# Designing a nanobody against an SCP2 sterol-binding domain-containing protein

The target is an SCP2 sterol-binding domain-containing protein from Myxococcia.

Target sequence: MVKTVQEAFDAMPAAFQPQEARGLTVAYQFEISGEGGGEWYVDVRDGALTVARGRHPKPDVVFRATAENYLGIATGRINNAMAAVTGKIKIEGSMLTAMKLQKIFKR

Starting nanobody, numbered sequentially along the chain: EVQLVESGGGLVQPGGSLRLSCAASGYTLDDYVHGWYRQAPGKGREFVAAILKGYPPEYADSVKGRFTISRDNSKNTVYLQMNSLRAEDTAVYYCAAIHASGSLIFYWGQGTQVTVSS

The two are predicted to dock like this:
């Protein structure tokens, strides 16, 4: 049960699917605003996962959202496509690369 | 093949009303998020309203209380009812659709002009 942004990131290693990440090298930056927010990055290098607080030096994709909206997306309360349409999540970088995040982590 | 065709734009006086239509083909409405966006001359495209089956409709703050998004599955059409129109609502209005399963690939109509004369 995820109640904070930190808990959402803490749960990612258990959801990681190394088979879907084979051969993939990608860095995802998350910039979460508001109370409980901060910066996290997710670095995938050929099946090896790093999830850490802070800024990645060369992210391929940057996601921006408020903490409230990010938690809604992470818990399924907000539909991902609806979030994109309404601007509740902003994505900088390749949309195809952004979509790979959904494959490499279990929902 | 997913296709979207907007209609219903035109010239209207301030305070007036207009209903835009977005006729969809190639898919059923229930599987897609539909949005309306607008672009005024010299400005970026901005979000107006969105609808998805099973979720409340959502609106930009600038149009809340004046605009209503709706769907009619029997006609495979999404609507935008625009009331209390203002000069700042003048723009080309675009219908958009994205598969609700989390695709980030948007389908766009070609747009319909709405002009609110001052």

Every structure here, and every gain, loss or tie, is computed rather than measured.

## Variant 1

Where does valine 33 to isoleucine belong: stronger binder, weaker binder, or no change?

Result: Weaker binder, by prediction, so the starting design remains the reference, the best design so far. In CDR1, both side chains rest against the target's Ala81, Met82 and Val85. The binder gains contacts with target Ala84 and Val85 through CDR3, but loses one with Ile91 and a backbone hydrogen bond to Asn79. The extra carbon may nudge that loop out of place.

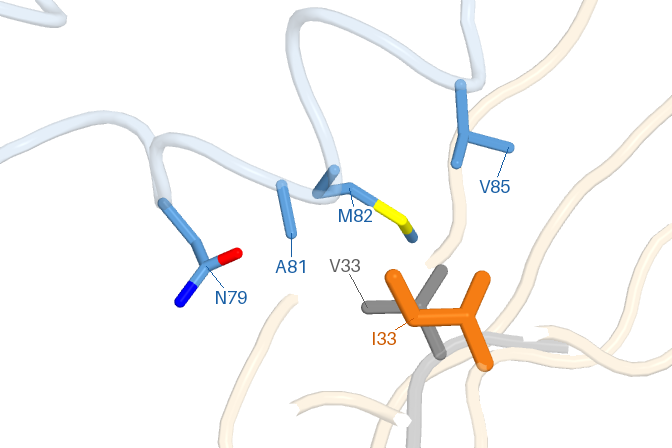
Valine 33 to isoleucine, with the old side chain gray, the new one orange, and target Asn79, Ala81, Met82 and Val85 blue. Throughout, dashed lines are the polar contacts of just the one model drawn; the text counts only contacts that most of the models share.

## Variant 2

Is phenylalanine 106 to histidine a help, a hindrance, or neither for binding?

Result: A predicted hindrance, and the reference stays. Phe106 in CDR3 leans on target Val85, whereas histidine finds no lasting partner. The loop also loses its hydrogen bond to target Gln102 and trades contact with Ile91 for Leu96. A smaller, more polar ring probably suits the nonpolar valine less well.

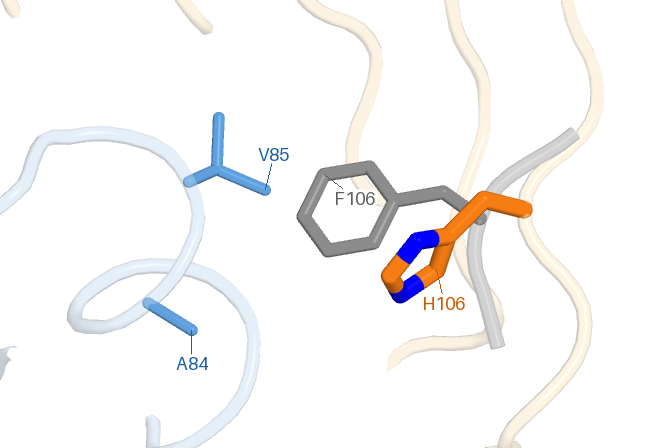
Phenylalanine 106 to histidine, beside target Ala84 and Val85.

## Variant 3

How does leucine 104 to phenylalanine change affinity?

Result: It probably leaves it about unchanged, as modelled, and is not kept. Leu104 in CDR3 meets the target's Ile91, Met95 and Met99. The ring exchanges Met99 for Asn80 and Ala84, and binder Phe106 also reaches Ala84. This patch seems to accept an aromatic ring, with gains and losses roughly cancelling.

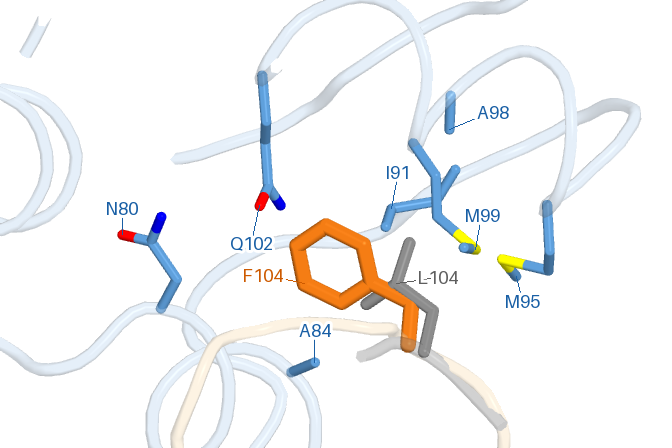
Leucine 104 to phenylalanine, among target Asn80, Ala84, Ile91, Met95 and Met99.

## Variant 4

With tyrosine 55 to leucine and leucine 104 to tyrosine, does the binder hold on any differently?

Result: Yes, it is predicted to hold on better, and becomes the reference. Tyr104 keeps target Ile91 and Met95 and trades Met99 for Ala84 and Ala98. In CDR2, Leu55 only grazes target Asn79, where tyrosine rested. Binder Ile98 gains target Val85, while binder Ala100 loses its hydrogen bond to Asn79. The new ring's fit may drive the gain, but neither mutation is tested alone.

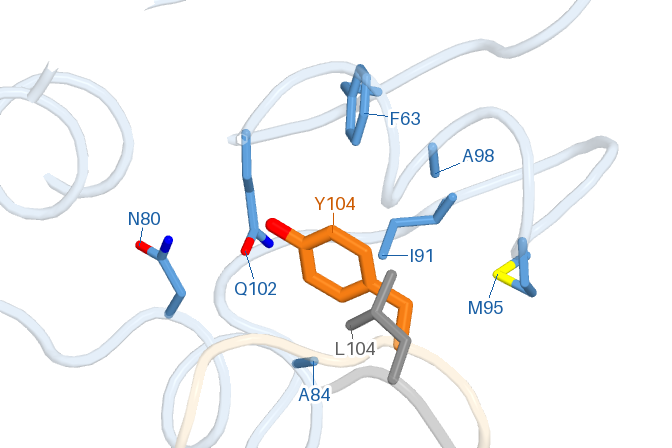
Leucine 104 to tyrosine, among target Asn80, Ala84, Ile91, Met95 and Ala98.

## Variant 5

Do leucine 52 to valine and serine 101 to arginine make a better or a worse binder?

Result: A worse binder in the prediction, so neither is kept. In CDR2, position 52 shifts its contact from target Asn79 to Met82. In CDR3, arginine only brushes target Gln102, as serine did. The lost Asn79 contact or the unpartnered charge could be responsible.

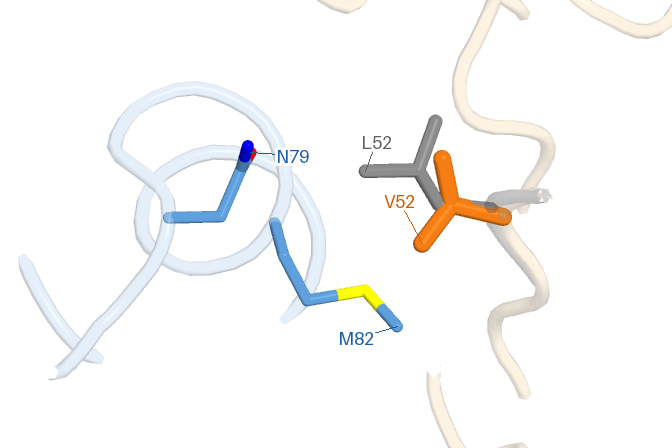
Leucine 52 to valine, near target Asn79 and Met82.

## Variant 6

Which bin fits serine 103 to arginine: stronger binder, weaker binder, or no change?

Result: A much weaker binder, as computed, and the reference stands. Ser103 in CDR3 sits at the edge of target Met99; with arginine, the nanobody cannot be placed reliably. A long, charged side chain may be hard to accommodate here, but no dependable contacts show why.

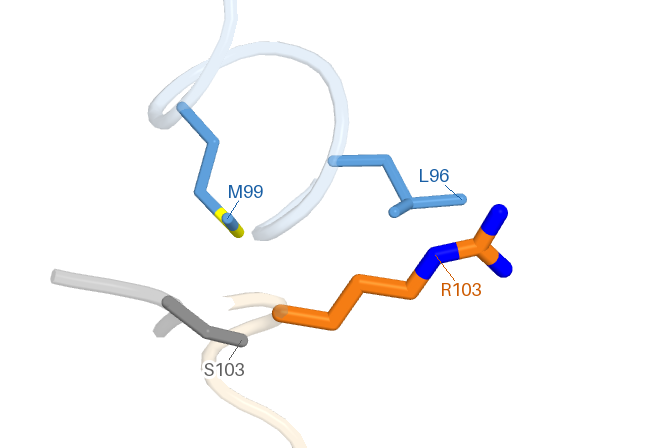
Serine 103 to arginine, near target Leu96 and Met99.

## Variant 7

What is the verdict on valine 33 to tyrosine: help, hindrance, or neither?

Result: A large predicted hindrance, and it is dropped. Binder Val33 nestles against target Ala81, Met82 and Val85, while the tyrosine variant has no convincing bound arrangement. Together with the isoleucine result, this suggests little room for anything larger than valine.

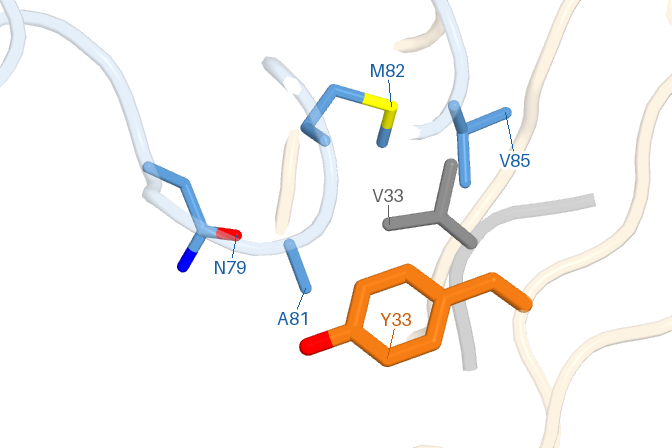
Valine 33 to tyrosine, facing target Asn79, Ala81, Met82 and Val85.

## Variant 8

What does glycine 102 to serine do to affinity?

Result: It probably lowers it, according to the model, so glycine stays. The backbone of Gly102 in CDR3 hydrogen-bonds to the target's Gln102. Serine loses that bond and only skims target Met99 and Gln102. Glycine permits backbone angles that other residues disfavor, which this loop may need.

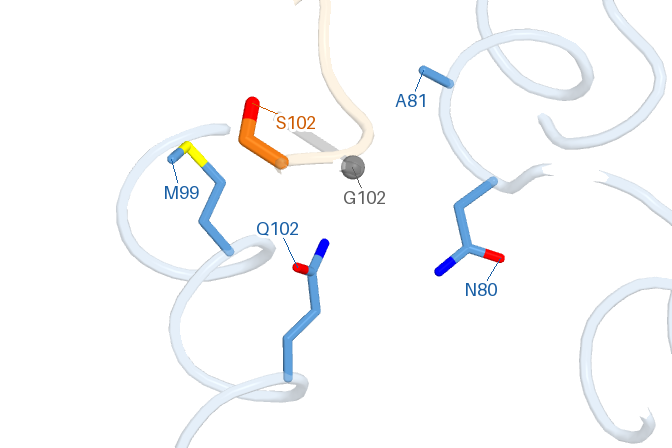
Glycine 102 to serine, with target Asn80, Ala81, Met99 and Gln102.

## Variant 9

If we swap in isoleucine 98 to valine, does the binder's grip change?

Result: Yes, the predicted grip improves, and this becomes the reference. Val98 in CDR3 keeps target Val85 and adds Ala81. Binder Ala100 regains its backbone hydrogen bond to target Asn79, and binder Tyr104 forms a hydrogen bond to target Asn80. Removing a carbon plausibly lets the loop settle closer.

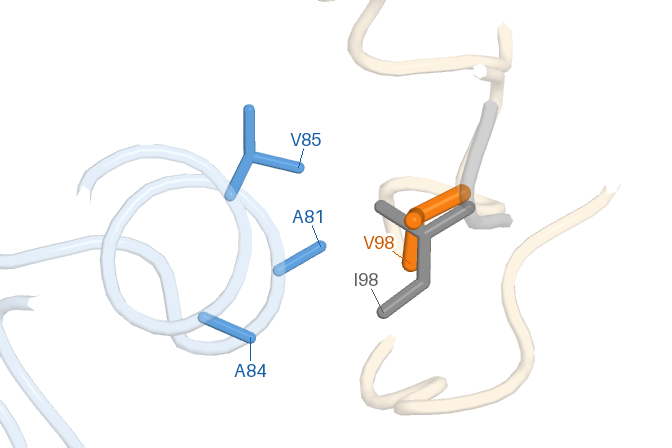
Isoleucine 98 to valine, beside target Ala81, Ala84 and Val85.

## Variant 10

Is the binder better or worse with valine 98 to tryptophan and isoleucine 105 to leucine?

Result: Far worse, by prediction, and both are discarded. In the reference's CDR3, Val98 meets target Ala81 and Val85, and Ile105 meets target Met95 and Met99. The variant yields no trustworthy complex. Tryptophan may crowd the target helix, although leucine's different branching could also matter.

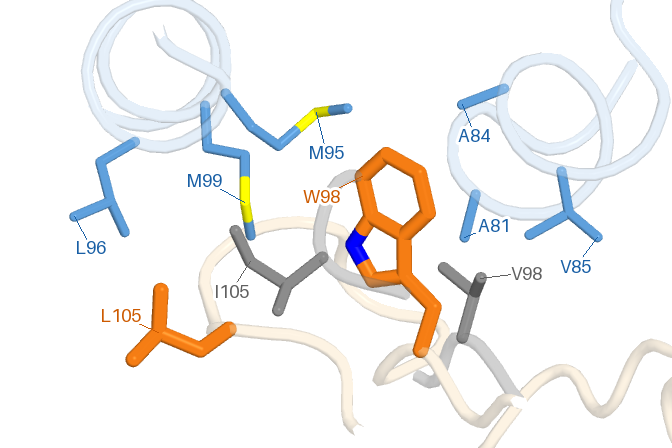
Valine 98 to tryptophan and isoleucine 105 to leucine, with target Ala81, Val85, Met95 and Met99.

## Variant 11

Does leucine 52 to phenylalanine count as stronger, weaker, or no change?

Result: Weaker in predicted binding, so leucine stays. Binder Leu52 lies against target Asn79, while the ring makes only glancing contact with Asn79 and Met82. In CDR3, Ser103 replaces Tyr104 against target Met99, and the hydrogen bonds to target Asn79 and Asn80 disappear. Bulk in CDR2 may disturb how the neighboring loop sits.

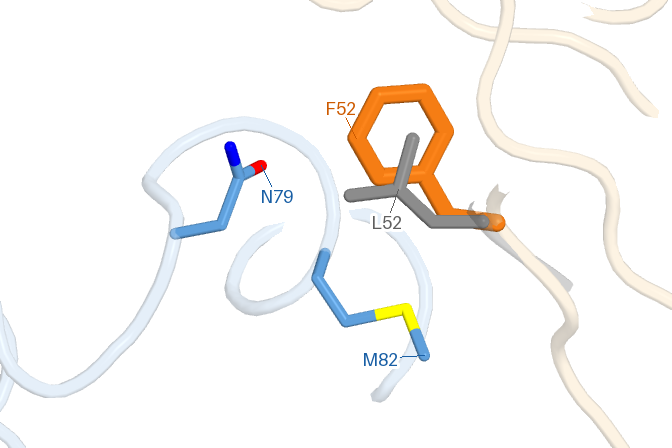
Leucine 52 to phenylalanine, near target Asn79 and Met82.

## Variant 12

Do glycine 102 to serine and serine 103 to lysine help binding, hinder it, or neither?

Result: They are expected to hinder it, and neither is kept. Unlike the lightly engaged serine, binder Lys103 lies along target Asn80, Ala81 and Gln102, hydrogen-bonding to the last. Yet binder positions 100 and 102 lose their backbone hydrogen bonds, and Val98 leaves target Ala81. The lysine's contacts apparently cannot offset losing glycine, which is already costly alone.

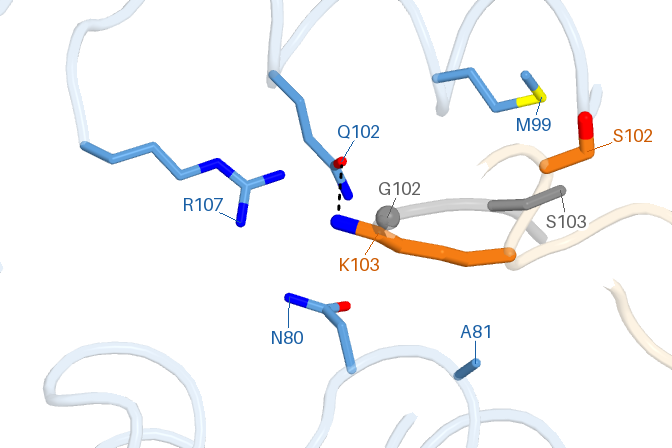
Glycine 102 to serine and serine 103 to lysine, with target Asn80, Ala81, Met99 and Gln102.

## Variant 13

How do valine 98 to glutamate and alanine 100 to asparagine change affinity?

Result: They probably lower it sharply, as computed, and the reference stays. Binder Glu98 keeps target Ala81 but loses Val85, and binder Asn100 merely grazes Ala81. The hydrogen bonds to target Asn79 and Asn80 vanish. Placing a charge against nonpolar residues is a likely cost, though asparagine may contribute.

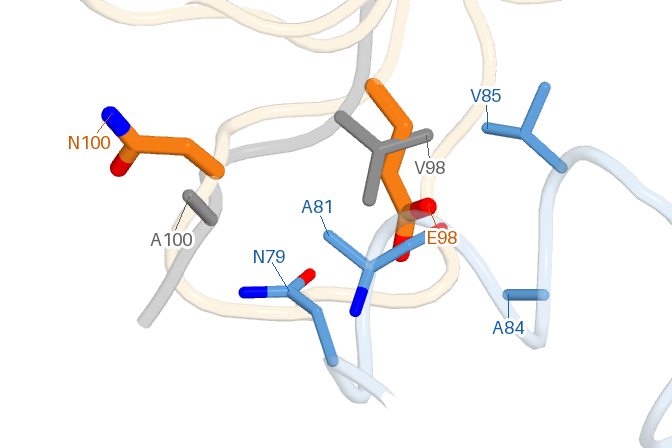
Valine 98 to glutamate and alanine 100 to asparagine, with target Asn79, Ala81, Ala84 and Val85.

## Variant 14

With histidine 99 to phenylalanine, does the binder hold the target any differently?

Result: Yes, it is modelled to hold on better, and becomes the reference. Either residue at this CDR3 position scarcely reaches target Ala81, so the contacts do not explain the gain. Phenylalanine might support the loop from within the nanobody.

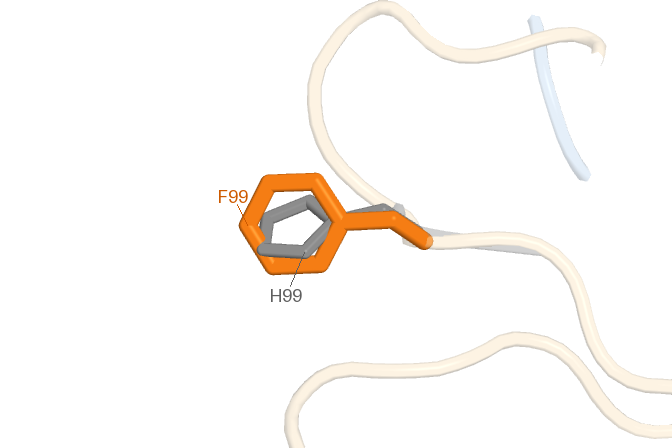
Histidine 99 to phenylalanine, with no target residue close enough to be drawn.

## Variant 15

Do valine 33 to phenylalanine and tyrosine 104 to aspartate give a better or a worse binder?

Result: A far worse predicted binder, so neither is adopted. No reliable binding position emerges. Phenylalanine may overfill valine's space against target Ala81, Met82 and Val85, while aspartate replaces the ring on target Ile91 and Met95 with a short, charged group. Either could be enough.

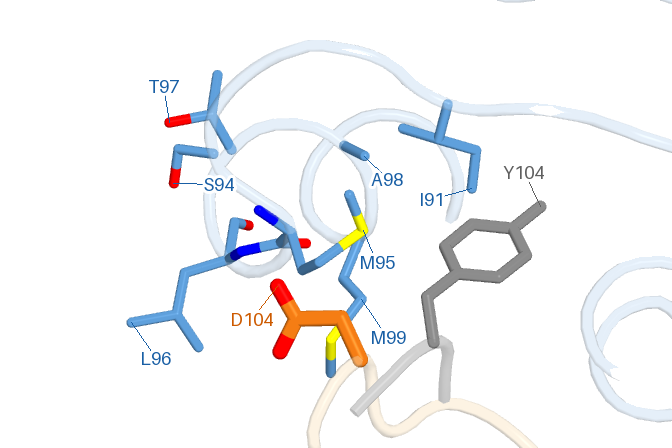
Tyrosine 104 to aspartate, laid onto the reference's pose, near target Ile91, Met95, Ala98 and Met99.

## Variant 16

Where do alanine 100 to glycine and tyrosine 104 to arginine fall: stronger, weaker, or no change?

Result: Much weaker in computed binding, and the reference stands. There, binder Ala100 and Tyr104 hydrogen-bond to target Asn79 and Asn80 respectively; the variant's placement is too uncertain to assign contacts. Glycine may loosen the loop, and arginine probably suits the ring's largely nonpolar patch poorly.

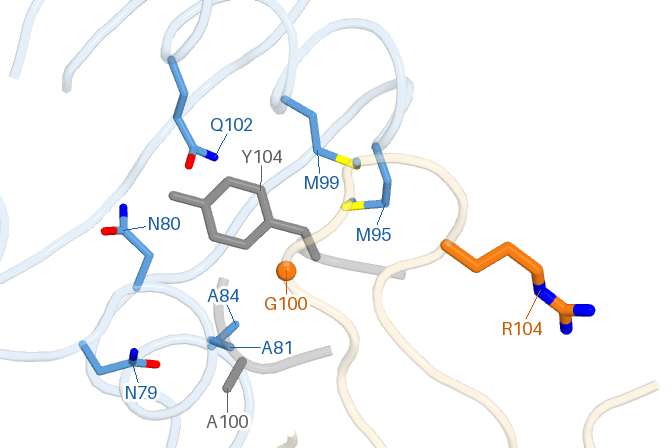
Alanine 100 to glycine and tyrosine 104 to arginine, laid onto the reference's pose, near target Asn79, Asn80, Met95 and Met99.

## Variant 17

Are phenylalanine 99 to tyrosine and tyrosine 104 to asparagine a help, a hindrance, or neither?

Result: A severe hindrance, by prediction, and both are dropped. The model finds no credible complex. Binder Phe99 hardly meets the target, while Tyr104 spans a patch from target Asn80 to Met99. Losing that ring seems the likelier cause, but a hydroxyl at binder position 99 could also hurt.

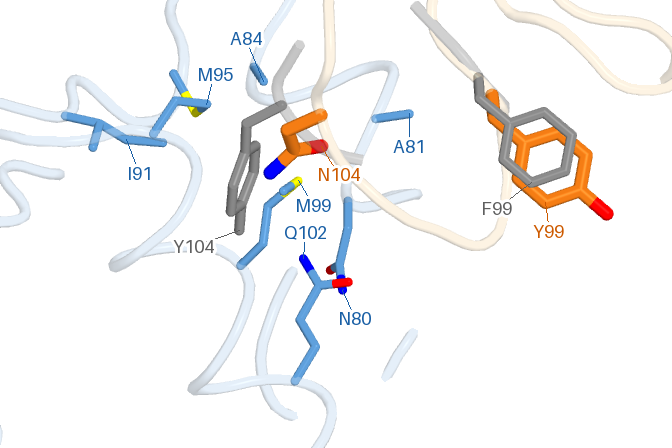
Phenylalanine 99 to tyrosine and tyrosine 104 to asparagine, with target Asn80, Ala81, Ile91 and Met95.

## Variant 18

What happens to affinity with valine 33 to leucine and isoleucine 51 to valine?

Result: It probably falls steeply, as modelled, and the reference is unchanged. Binder Val33 fits against target Ala81, Met82 and Val85, whereas Ile51 in CDR2 only brushes Met82. The variant has no well-defined bound position. Crowding at position 33 would match the earlier results, though the mutations are not separated.

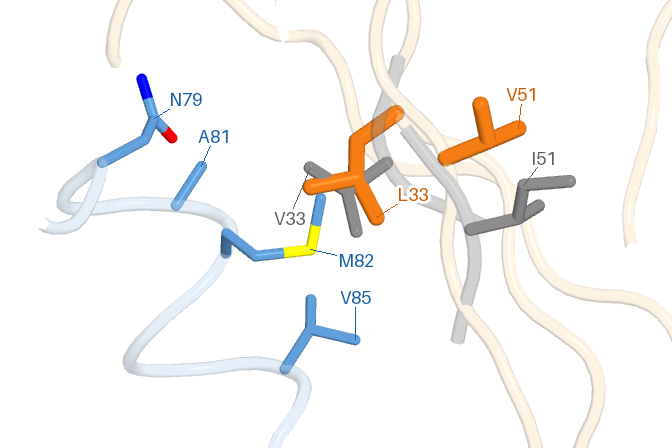
Valine 33 to leucine and isoleucine 51 to valine, with target Asn79, Ala81, Met82 and Val85.

## Which design comes out best?

Variant 14 does, with a confidently modelled interface and far better predicted binding than the start. It carries tyrosine 55 to leucine, isoleucine 98 to valine, histidine 99 to phenylalanine and leucine 104 to tyrosine.

Final sequence: EVQLVESGGGLVQPGGSLRLSCAASGYTLDDYVHGWYRQAPGKGREFVAAILKGLPPEYADSVKGRFTISRDNSKNTVYLQMNSLRAEDTAVYYCAAVFASGSYIFYWGQGTQVTVSS

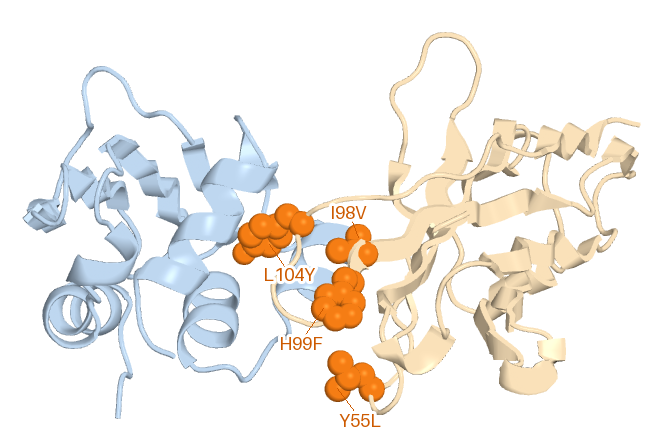
The final complex, with the target pale blue, the binder pale orange and side chains that differ from the start as orange spheres.

## What does this target want from a binder?

The predictions favor a close, nonpolar fit around the target helix bearing Ala81, Met82, Ala84 and Val85, with compact valines at binder positions 33 and 98 and phenylalanine at 106. Binder Tyr37, Phe47, Ala50 and Glu58, never varied here, complete this face. Tyr37 hydrogen-bonds to the backbone of target Val85, and Glu58 forms a salt bridge with target Lys88.

Over the target's Ile91, Met95 and Met99, they favor a large, mostly nonpolar side chain at binder position 104, supported by Ile105. Tyrosine there can also hydrogen-bond to target Asn80. They also favor keeping the binder's Ala100 and Gly102 for backbone hydrogen bonds, Leu52 against target Asn79, and phenylalanine at binder position 99, whose benefit is unexplained.

On the binder, the predictions disfavor anything larger than valine at 33, phenylalanine at 52, serine at 102, arginine at 103 and histidine at 106. Tryptophan or glutamate at 98, and charged or small polar residues at 104, also look worth avoiding, though that evidence comes only from paired mutations.